Substitutions in a nanobody against a cullin N-terminal domain

A histidine stands among the aliphatic and charged side chains on one helical face of the target, a cullin N-terminal domain-containing protein from flowering plants (Mesangiospermae). The binder is a 117-residue nanobody. All structures and binding changes here are computed, and none is measured at the bench.

Target sequence: MGSMERYEADFEMFFLQETASYYSRRSSSWIQEYSCPEYMKKCEESLKKEKERVTHYLHSTTEPKLVEIVQTHLLVLVAKQLLEKEHSGCSALLRDGKVDDLSSMYRLYHTIPKGLEPVVEAFRLHVTAEGNALIKQAEDAATSGSVEEEVLVKKIIDLHDKYMVYVTDCFQNNTLFHKALKEAFEIFCNKKVAGSSSAELLATFCDNLFSKAGNDKSNDESTIESTIDNVNVFF

Starting nanobody: QVQLVESGGGLVQAGGSLRLSCAASGITDNIVLFAWYRQDPGKQRALVARIFSSGFAEYDDSVKGRFTISRDNAKNTVHLQMNSLKPEDTAVYYCNALSFTRLAEYWGQGTQVTVSS

Here is the predicted structure of the unmutated complex.
């Protein structure tokens, strides 16, 4: 009891304060100097090094306090600057298919209490923006001529499948990302194109698939069921 | 949305003490830290102290040993105990919260602290 209280009062508190000062300075420099992927690599290296320091030299009860300080200065306080970097932030990584970098982002933030929330928000906003762009293209086509409804529905399904792969491969099927994907699709699929919402068009497309099922019993049965399940989520 | 309401400011003689309080209301589940800032006229707000969810606190060098930040997670309140006050501590003090929801930073309205010599 007494020796632990002396460790905490005489050494640990001073060590943690100096560590906070160090990572405050490093984050300020690194956020300006490095891309988001390069910055995240520095974060992973720093967390590894600090955990090794605890293993070799410190009392094990110091580790959660030390990890919290490092995460706060390297990840929490700079989260907006990091995730929103114009050329390398979360949206850019999603646009460019940077699966390993997105996986690293997930690993770094998921261990912080509520730490995934800003990543989930960035994902939801990105998917919503891409969906809105798809709907805008369909509106422009309707102004210039007829809307090819089957083509639009297929593009919406393809977009959903694309981002579902990110949820599985980068974000470990975390339910927050599944919910974010659903929310993004609810937003843009309920916009009207040529007098019908995208949700109404999806429903019509599924009805046509059912009427054709008796003539086309190929491997597409699992695809049809998956499509119906996706559409039902939106109604 | 988070709303922050400060209290406890006022006029005190040098060497005296004040206790500032800040109550957080609304959707507070994603608040990751609280802080107190202070602002001299014509200057940017400067950090005085911040406190993590674990209770670990960081202080500006000018207030170390004199000020103590504390947090009551059950009541969603944060406090700044200010002892051995100096005329240089005269400022508007702001409560600040960082939330992971939309990466939002929330500010209170501010409370005036005036330390007379």
């Amino acid at each position: 009891m007494g020796s632990m209280e002396r460790y905490e009062a005489d050494f640990e508190m001073f060590f943690l304060q100096e560590t906070a000062s160090y990572y405050s300075r490093r984050s300020s420099s690194w956020i300006q100097e490095y891309s988001c992927p390069e910055y995240m690599k520095k974060c992973e290296e720093s967390l590894k090094k600090e955990k090794e320091r605890v293993t070799h030299y410190l009392h094990s009860t110091t580790e959660p306090k030390l990890v919290e300080i490092v995460q706060t200065h390297l990840l929490v306080l700079v989260a907006k600057q990091l995730l929103e970097k114009e050329h390398s932030g979360c949206s850019a990584l999603l646009r460019d298919g940077k699966v390993d970098d997105l996986s690293s982002m997930y690993r770094l933030y998921h261990t912080i209490p509520k730490g995934l929330e800003p990543v989930v928000e960035a994902f939801r906003l990105h998917v919503t923006a891409e969906g809105n762009a798809l709907i805008k293209q369909a509106e422009d086509a309707a102004t210039s001529g007829s809307v090819e409804e089957e083509v639009l529905v297929k593009k919406i399904i393809d977009l959903h499948d694309k981002y579902m792969v990110y949820v599985t491969d980068c974000f470990q099927n975390n339910t927050l990302f599944h919910k974010a994907l659903k929310e993004a699709f609810e937003i843009f699929c309920n916009k009207k194109v040529a007098g019908s919402s995208s949700a109404e068009l999806l429903a019509t497309f599924c009805d046509n698939l059912f009427s054709k099922a008796g003539n086309d019993k190929s491997n597409d049965e699992s695809t049809i069921e998956s499509t119906i399940d996706n559409v039902n989520v939106f109604f | 949305q988070v709303q922050l309401v400060e209290s406890g400011g006022g006029l005190v003689q040098a060497g005296g003490s004040l206790r500032l309080s800040c109550a957080a209301s609304g959707i507070t589940d994603n608040i990751v830290l609280f802080a107190w800032y202070r602002q001299d006229p014509g200057k940017q707000r400067a950090l005085v102290a911040r406190i993590f969810s674990s209770g670990f606190a960081e202080y500006d060098d000018s207030v170390k040993g004199r000020f103590t930040i504390s947090r009551d997670n059950a009541k969603n309140t944060v406090h700044l105990q200010m002892n051995s006050l100096k005329p240089e501590d005269t400022a508007v003090y702001y409560c600040n919260a960082l939330s992971f929801t939309r990466l939002a930073e929330y500010w209170g309205q501010g409370t005036q602290v005036t330390v007379s010599s």

Numbering runs sequentially along each chain, with no antibody scheme. At the start, the binder's CDR2 rests Phe52 and Phe56 around target Ile69, while its Ser54 and Glu58 hydrogen-bond to target Glu68 and His73, respectively. In CDR3, Phe100 and Leu103 cover target Val76, Ala79, Lys80 and Pro118.

For Leu33Ala + Glu58Ile, the model predicts greatly impaired binding. In the starting design, binder Leu33 grazes target Thr72 and Leu77, and binder Glu58 bonds to target His73. The mutant cannot be placed reliably. Isoleucine cannot make that hydrogen bond and alanine has less reach than leucine, so either substitution could be responsible.

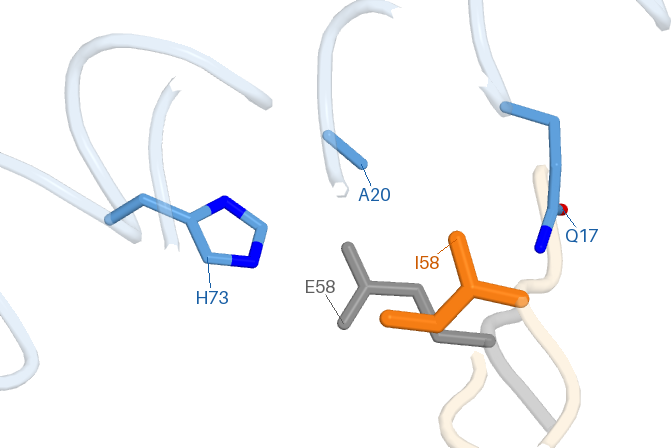
Glu58Ile near target Gln17, Ala20 and His73, with the old side chain gray, the new one orange and target residues blue. In every panel, a dashed line is a polar contact in that particular model; the discussion ignores those that don't recur across predictions.

Phe52Asn + Ser53Asn + Phe56His is computed to be strongly unfavorable for binding. Beforehand, binder Phe52 lies against target Glu68, Ile69 and Thr72, Phe56 meets target Leu16 and Ile69, and Ser53 only brushes target Glu68. No dependable complex emerges afterward. Polar side chains probably cover this largely nonpolar patch poorly, though the substitutions cannot be separated.

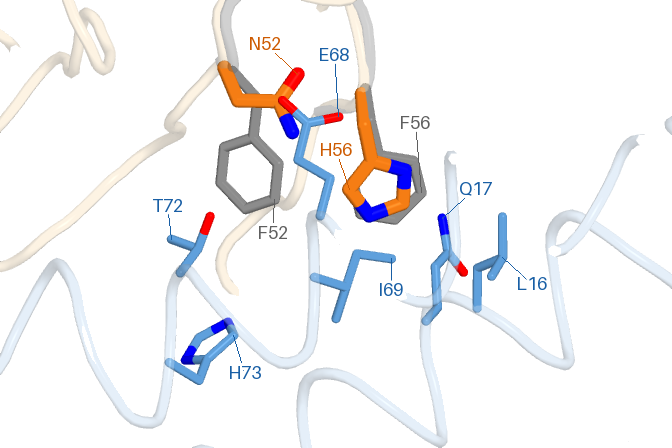
Phe52Asn and Phe56His, laid onto the earlier design's pose, with target Leu16, Glu68, Ile69 and Thr72.

For Ser54His, predicted affinity is sharply down. The serine hydrogen-bonds to target Glu68, and with histidine the model finds no convincing arrangement of the two chains. A small hydroxyl may fit beside that carboxylate where an imidazole ring cannot.

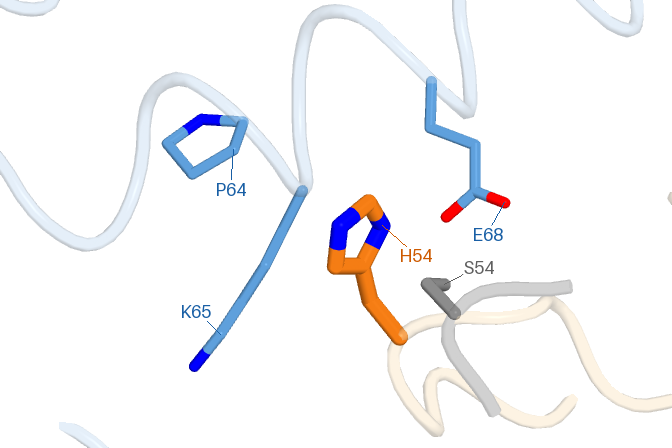
Ser54His with target Pro64, Lys65 and Glu68.

With Glu58Asp + Leu98Ala in place, the nanobody is expected to bind worse. Binder Asp58 loses the bond to target His73 and merely skims target Gln17, suggesting that the acid needs glutamate's length. Binder Leu98 lightly touches target Val76 and Leu77, and alanine keeps only the latter. Elsewhere, a salt bridge forms between binder Asp29 and target Lys114, while that between binder Arg102 and target Glu121 disappears. The starting design remains the running best.

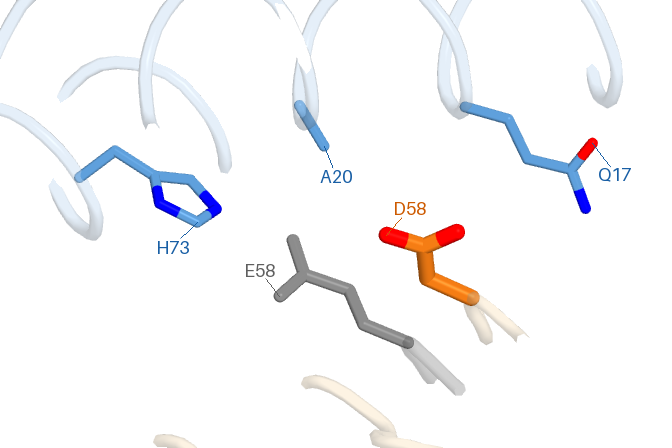
Glu58Asp with target Gln17, Ala20 and His73.

The modelled effect of Leu98Tyr on affinity is highly beneficial. Where leucine hardly reaches target Val76 and Leu77, this CDR3 tyrosine packs against both and hydrogen-bonds to the Val76 backbone. The ring seems to fill spare room while bringing a polar group to the main chain. Binder Leu33 also settles onto target Leu77, and binder Phe56 and Glu58 onto target Ala20. Binder Arg102 loses its salt bridge but also escapes the like charge of target Arg124. This mutant becomes the running best.

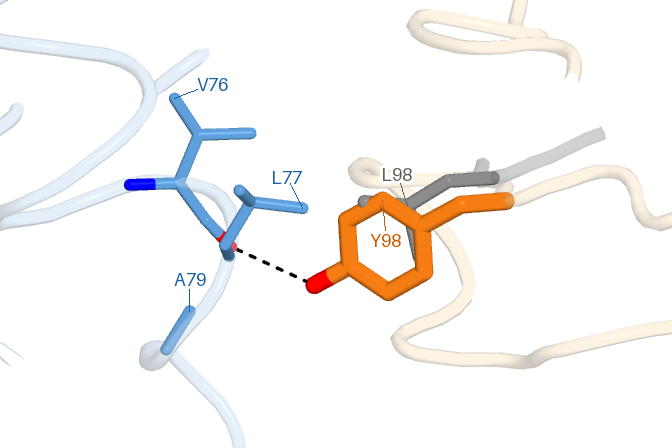
Leu98Tyr with target Val76, Leu77 and Ala79.

For Leu33Phe, the model returns severely impaired binding. Both side chains at this CDR1 position contact target Leu77, but in the mutant, binder Phe52 loses its packing against target Glu68 and Ile69. The larger ring may be wedging CDR2 away from its patch.

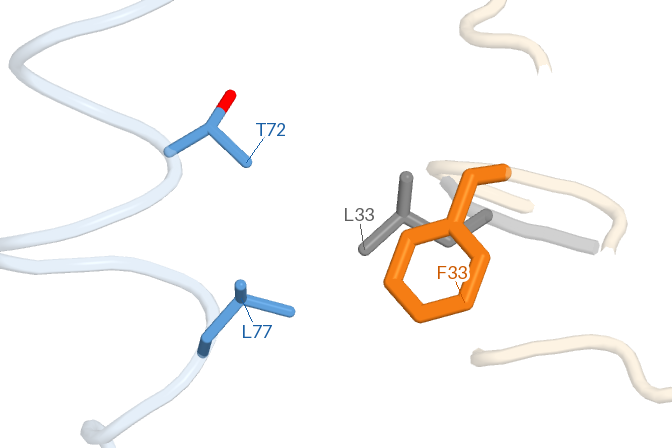
Leu33Phe with target Thr72 and Leu77.

Leu103Ile is predicted to be very unfavorable for binding. The CDR3 leucine sits against target Ala79, Lys80 and Pro118, and isoleucine keeps all but Ala79. Since the two are isomers, shape is the likely cause: branching next to the backbone may fit poorly between these target helices.

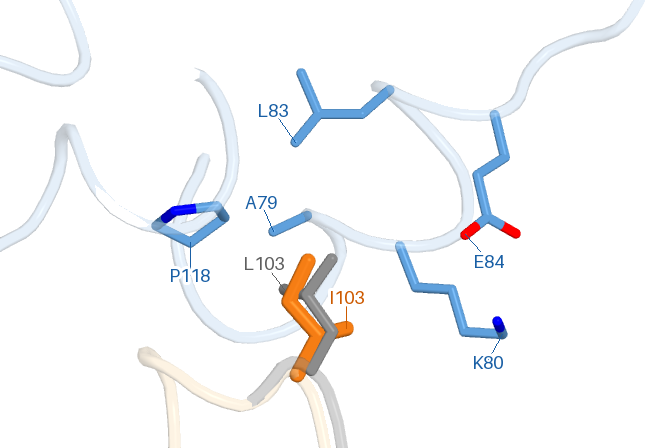
Leu103Ile with target Ala79, Lys80, Leu83 and Pro118.

For Phe56Val, computed affinity is down. In the running best, binder Phe56 spans target Leu16, Gln17, Ala20 and Ile69. Valine reaches only Leu16 and Ile69, and binder Leu103 also slips off target Ala79. A small hydrophobic side chain apparently cannot replace the breadth of the ring.

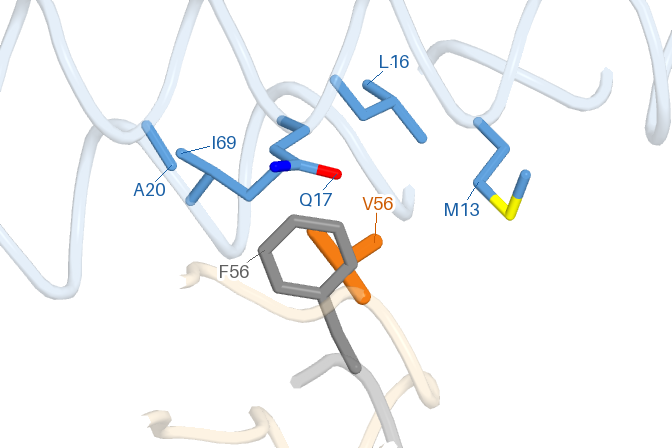
Phe56Val with target Leu16, Gln17, Ala20 and Ile69.

With Arg50Ser + Phe100Met, the nanobody is predicted to bind less well. Binder Arg50 brushes target Ser24, His73 and Leu77, whereas serine makes no lasting contact. Binder Met100 retains the phenylalanine's contacts with target Val76, Tyr109, Gly115 and Pro118 but drops Ala79 and Ile112. CDR2 gains hydrogen bonds to target Glu68, yet its Glu58 lets go of target Ala20 and His73. The arginine might help position that glutamate, but this pair does not isolate its role.

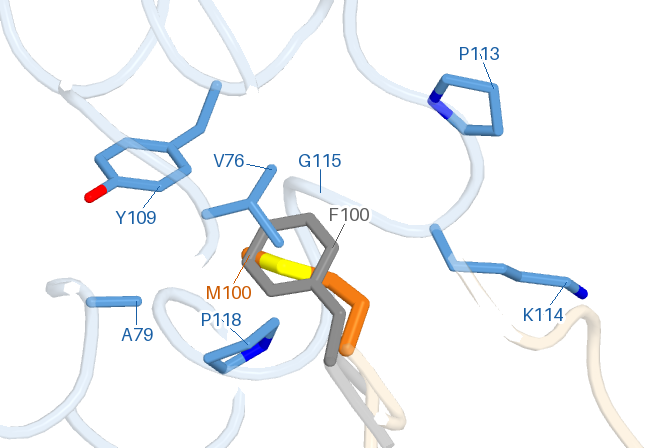
Phe100Met with target Val76, Ala79, Tyr109, Gly115 and Pro118.

The expected effect of Leu33Val + Phe100Leu on affinity is beneficial. Binder Val33 still rests on target Leu77, now joined by binder Arg50. Binder Leu100 keeps target Val76 and Pro118 while giving up Ala79, Tyr109, Ile112 and Gly115. The contacts do not readily explain the gain, although smaller side chains may let the loops seat more comfortably. Both substitutions join Leu98Tyr in the running best.

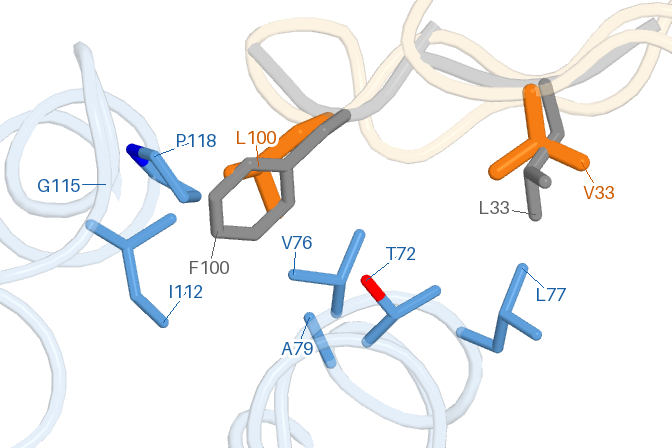
Phe100Leu and Leu33Val with target Thr72, Val76, Leu77 and Pro118.

For Phe52Leu, the model reports essentially unaltered binding. Leucine covers target Glu68, Ile69 and Thr72 as phenylalanine does, so nonpolar bulk seems sufficient without aromaticity. The backbone of binder Ala57 gains a hydrogen bond to target Gln17, while binder Phe56 leaves target Ala20. The running best keeps Phe52.

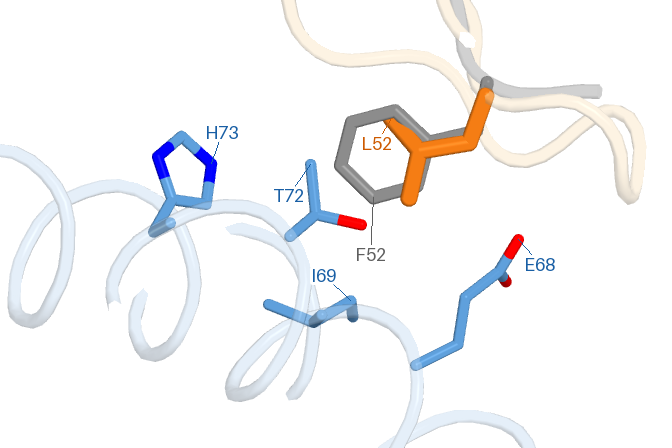
Phe52Leu with target Glu68, Ile69, Thr72 and His73.

Val33Ser + Ala57Gln + Tyr98Asp is modelled as highly unfavorable for binding. Before the change, binder Val33 and Tyr98 share target Leu77, the tyrosine also holds target Val76, and binder Ala57 has no stable partner. The mutant's placement is too uncertain to assign contacts. A plausible cause is the arrival of short polar side chains, one of them charged, at a hydrophobic patch.

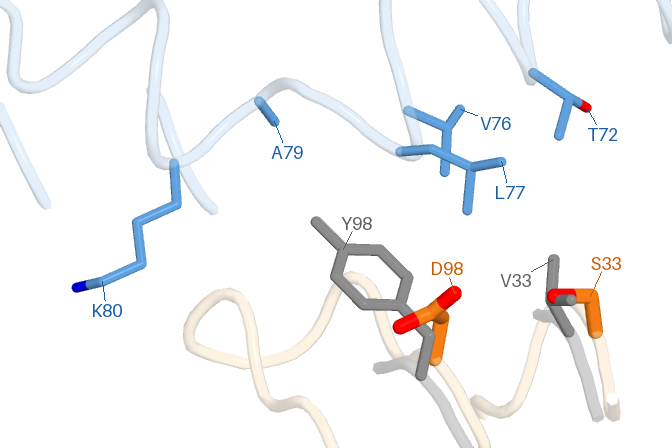
Tyr98Asp and Val33Ser with target Thr72, Val76, Leu77 and Lys80.

Carrying Asp29Trp + Leu103Trp, the nanobody is expected to bind more weakly. Binder position 29 only grazes target Lys114 with either side chain. Binder Trp103 keeps target Lys80 and Pro118 and extends to Leu83 and Glu84, but loses Ala79. Binder Thr101 trades packing against target Lys114 for a hydrogen bond to target Glu117. The indole may be too large to sit where leucine does, though its effect is not isolated.

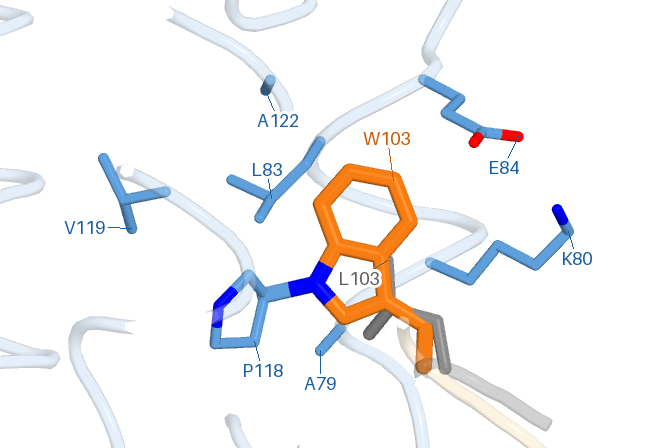
Leu103Trp with target Ala79, Lys80, Leu83, Glu84 and Pro118.

The predicted effect of Val32Ala + Gly55Gln + Thr101Ala on affinity is beneficial. Binder position 32 stays in marginal contact with target Val76, and position 55 has no persistent contact before or after. Binder Ala101 keeps the threonine's contact with target Glu117 but releases Lys114. Binder Leu100 shifts from target Pro118 to Gly115, and binder Arg50 eases off target Leu77. These small rearrangements offer no clear explanation, and no single substitution can take the credit. All three enter the running best.

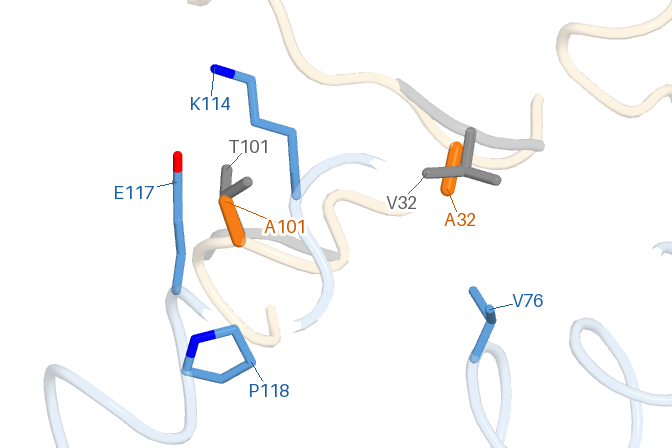
Thr101Ala and Val32Ala with target Val76, Lys114, Glu117 and Pro118.

For Arg50His + Phe52Asn + Leu103Tyr, the model predicts much weaker binding. Binder His50, like the arginine, only skims target His73 and Leu77. Binder Asn52 hydrogen-bonds to target Thr72 but gives up the ring's packing there and on Glu68 and Ile69. Binder Tyr103 adds target Glu84 to the leucine's contacts, while binder Tyr98 loses target Leu77. The lost nonpolar packing probably outweighs the additions, and the running best stands.

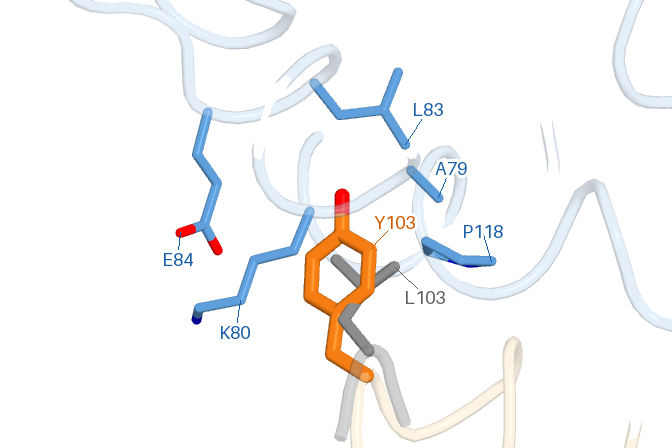
Leu103Tyr with target Ala79, Lys80, Leu83, Glu84 and Pro118.

The best design overall is Val32Ala + Leu33Val + Gly55Gln + Leu98Tyr + Phe100Leu + Thr101Ala. Its interface is modelled with confidence, and its predicted binding is far better than that of the starting nanobody.

Final nanobody: QVQLVESGGGLVQAGGSLRLSCAASGITDNIAVFAWYRQDPGKQRALVARIFSSQFAEYDDSVKGRFTISRDNAKNTVHLQMNSLKPEDTAVYYCNAYSLARLAEYWGQGTQVTVSS

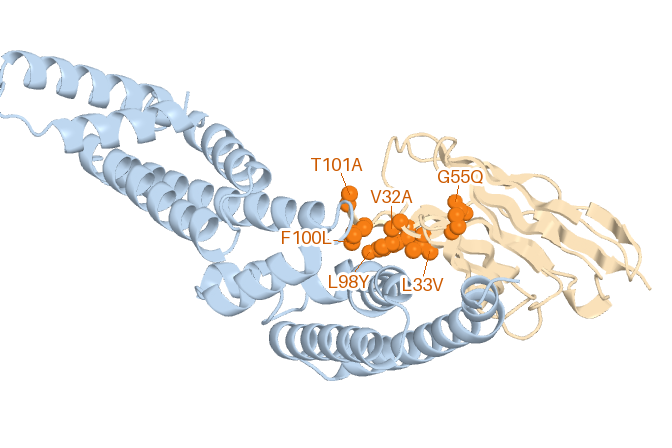
The whole final complex, with the target pale blue, the binder pale orange and side chains that differ from the start as orange spheres.

Against this target, the predictions favor closely fitted nonpolar side chains supported by a few hydrogen bonds. The clearest gain is tyrosine at binder position 98, covering target Val76 and Leu77 and bonding to the backbone. In CDR2, they favor phenylalanine or leucine at 52 against target Ile69, a broad hydrophobic ring at 56 across target Leu16 and Ala20, serine at 54 for target Glu68, and probably glutamate at 58 for target His73. Leucine is preferred at binder position 103, between target Ala79, Lys80 and Pro118. Binder Val33, Leu100 and Ala101 complete the interface, though each is supported only in combination with other substitutions.

The predictions argue against phenylalanine at binder position 33, histidine at 54, valine at 56 and isoleucine at 103. With less certainty, because the evidence comes from combined mutants, they also disfavor polar replacements at 33, 52 and 56, aspartate at 98, and large aromatics at 103, even when these touch more of the target.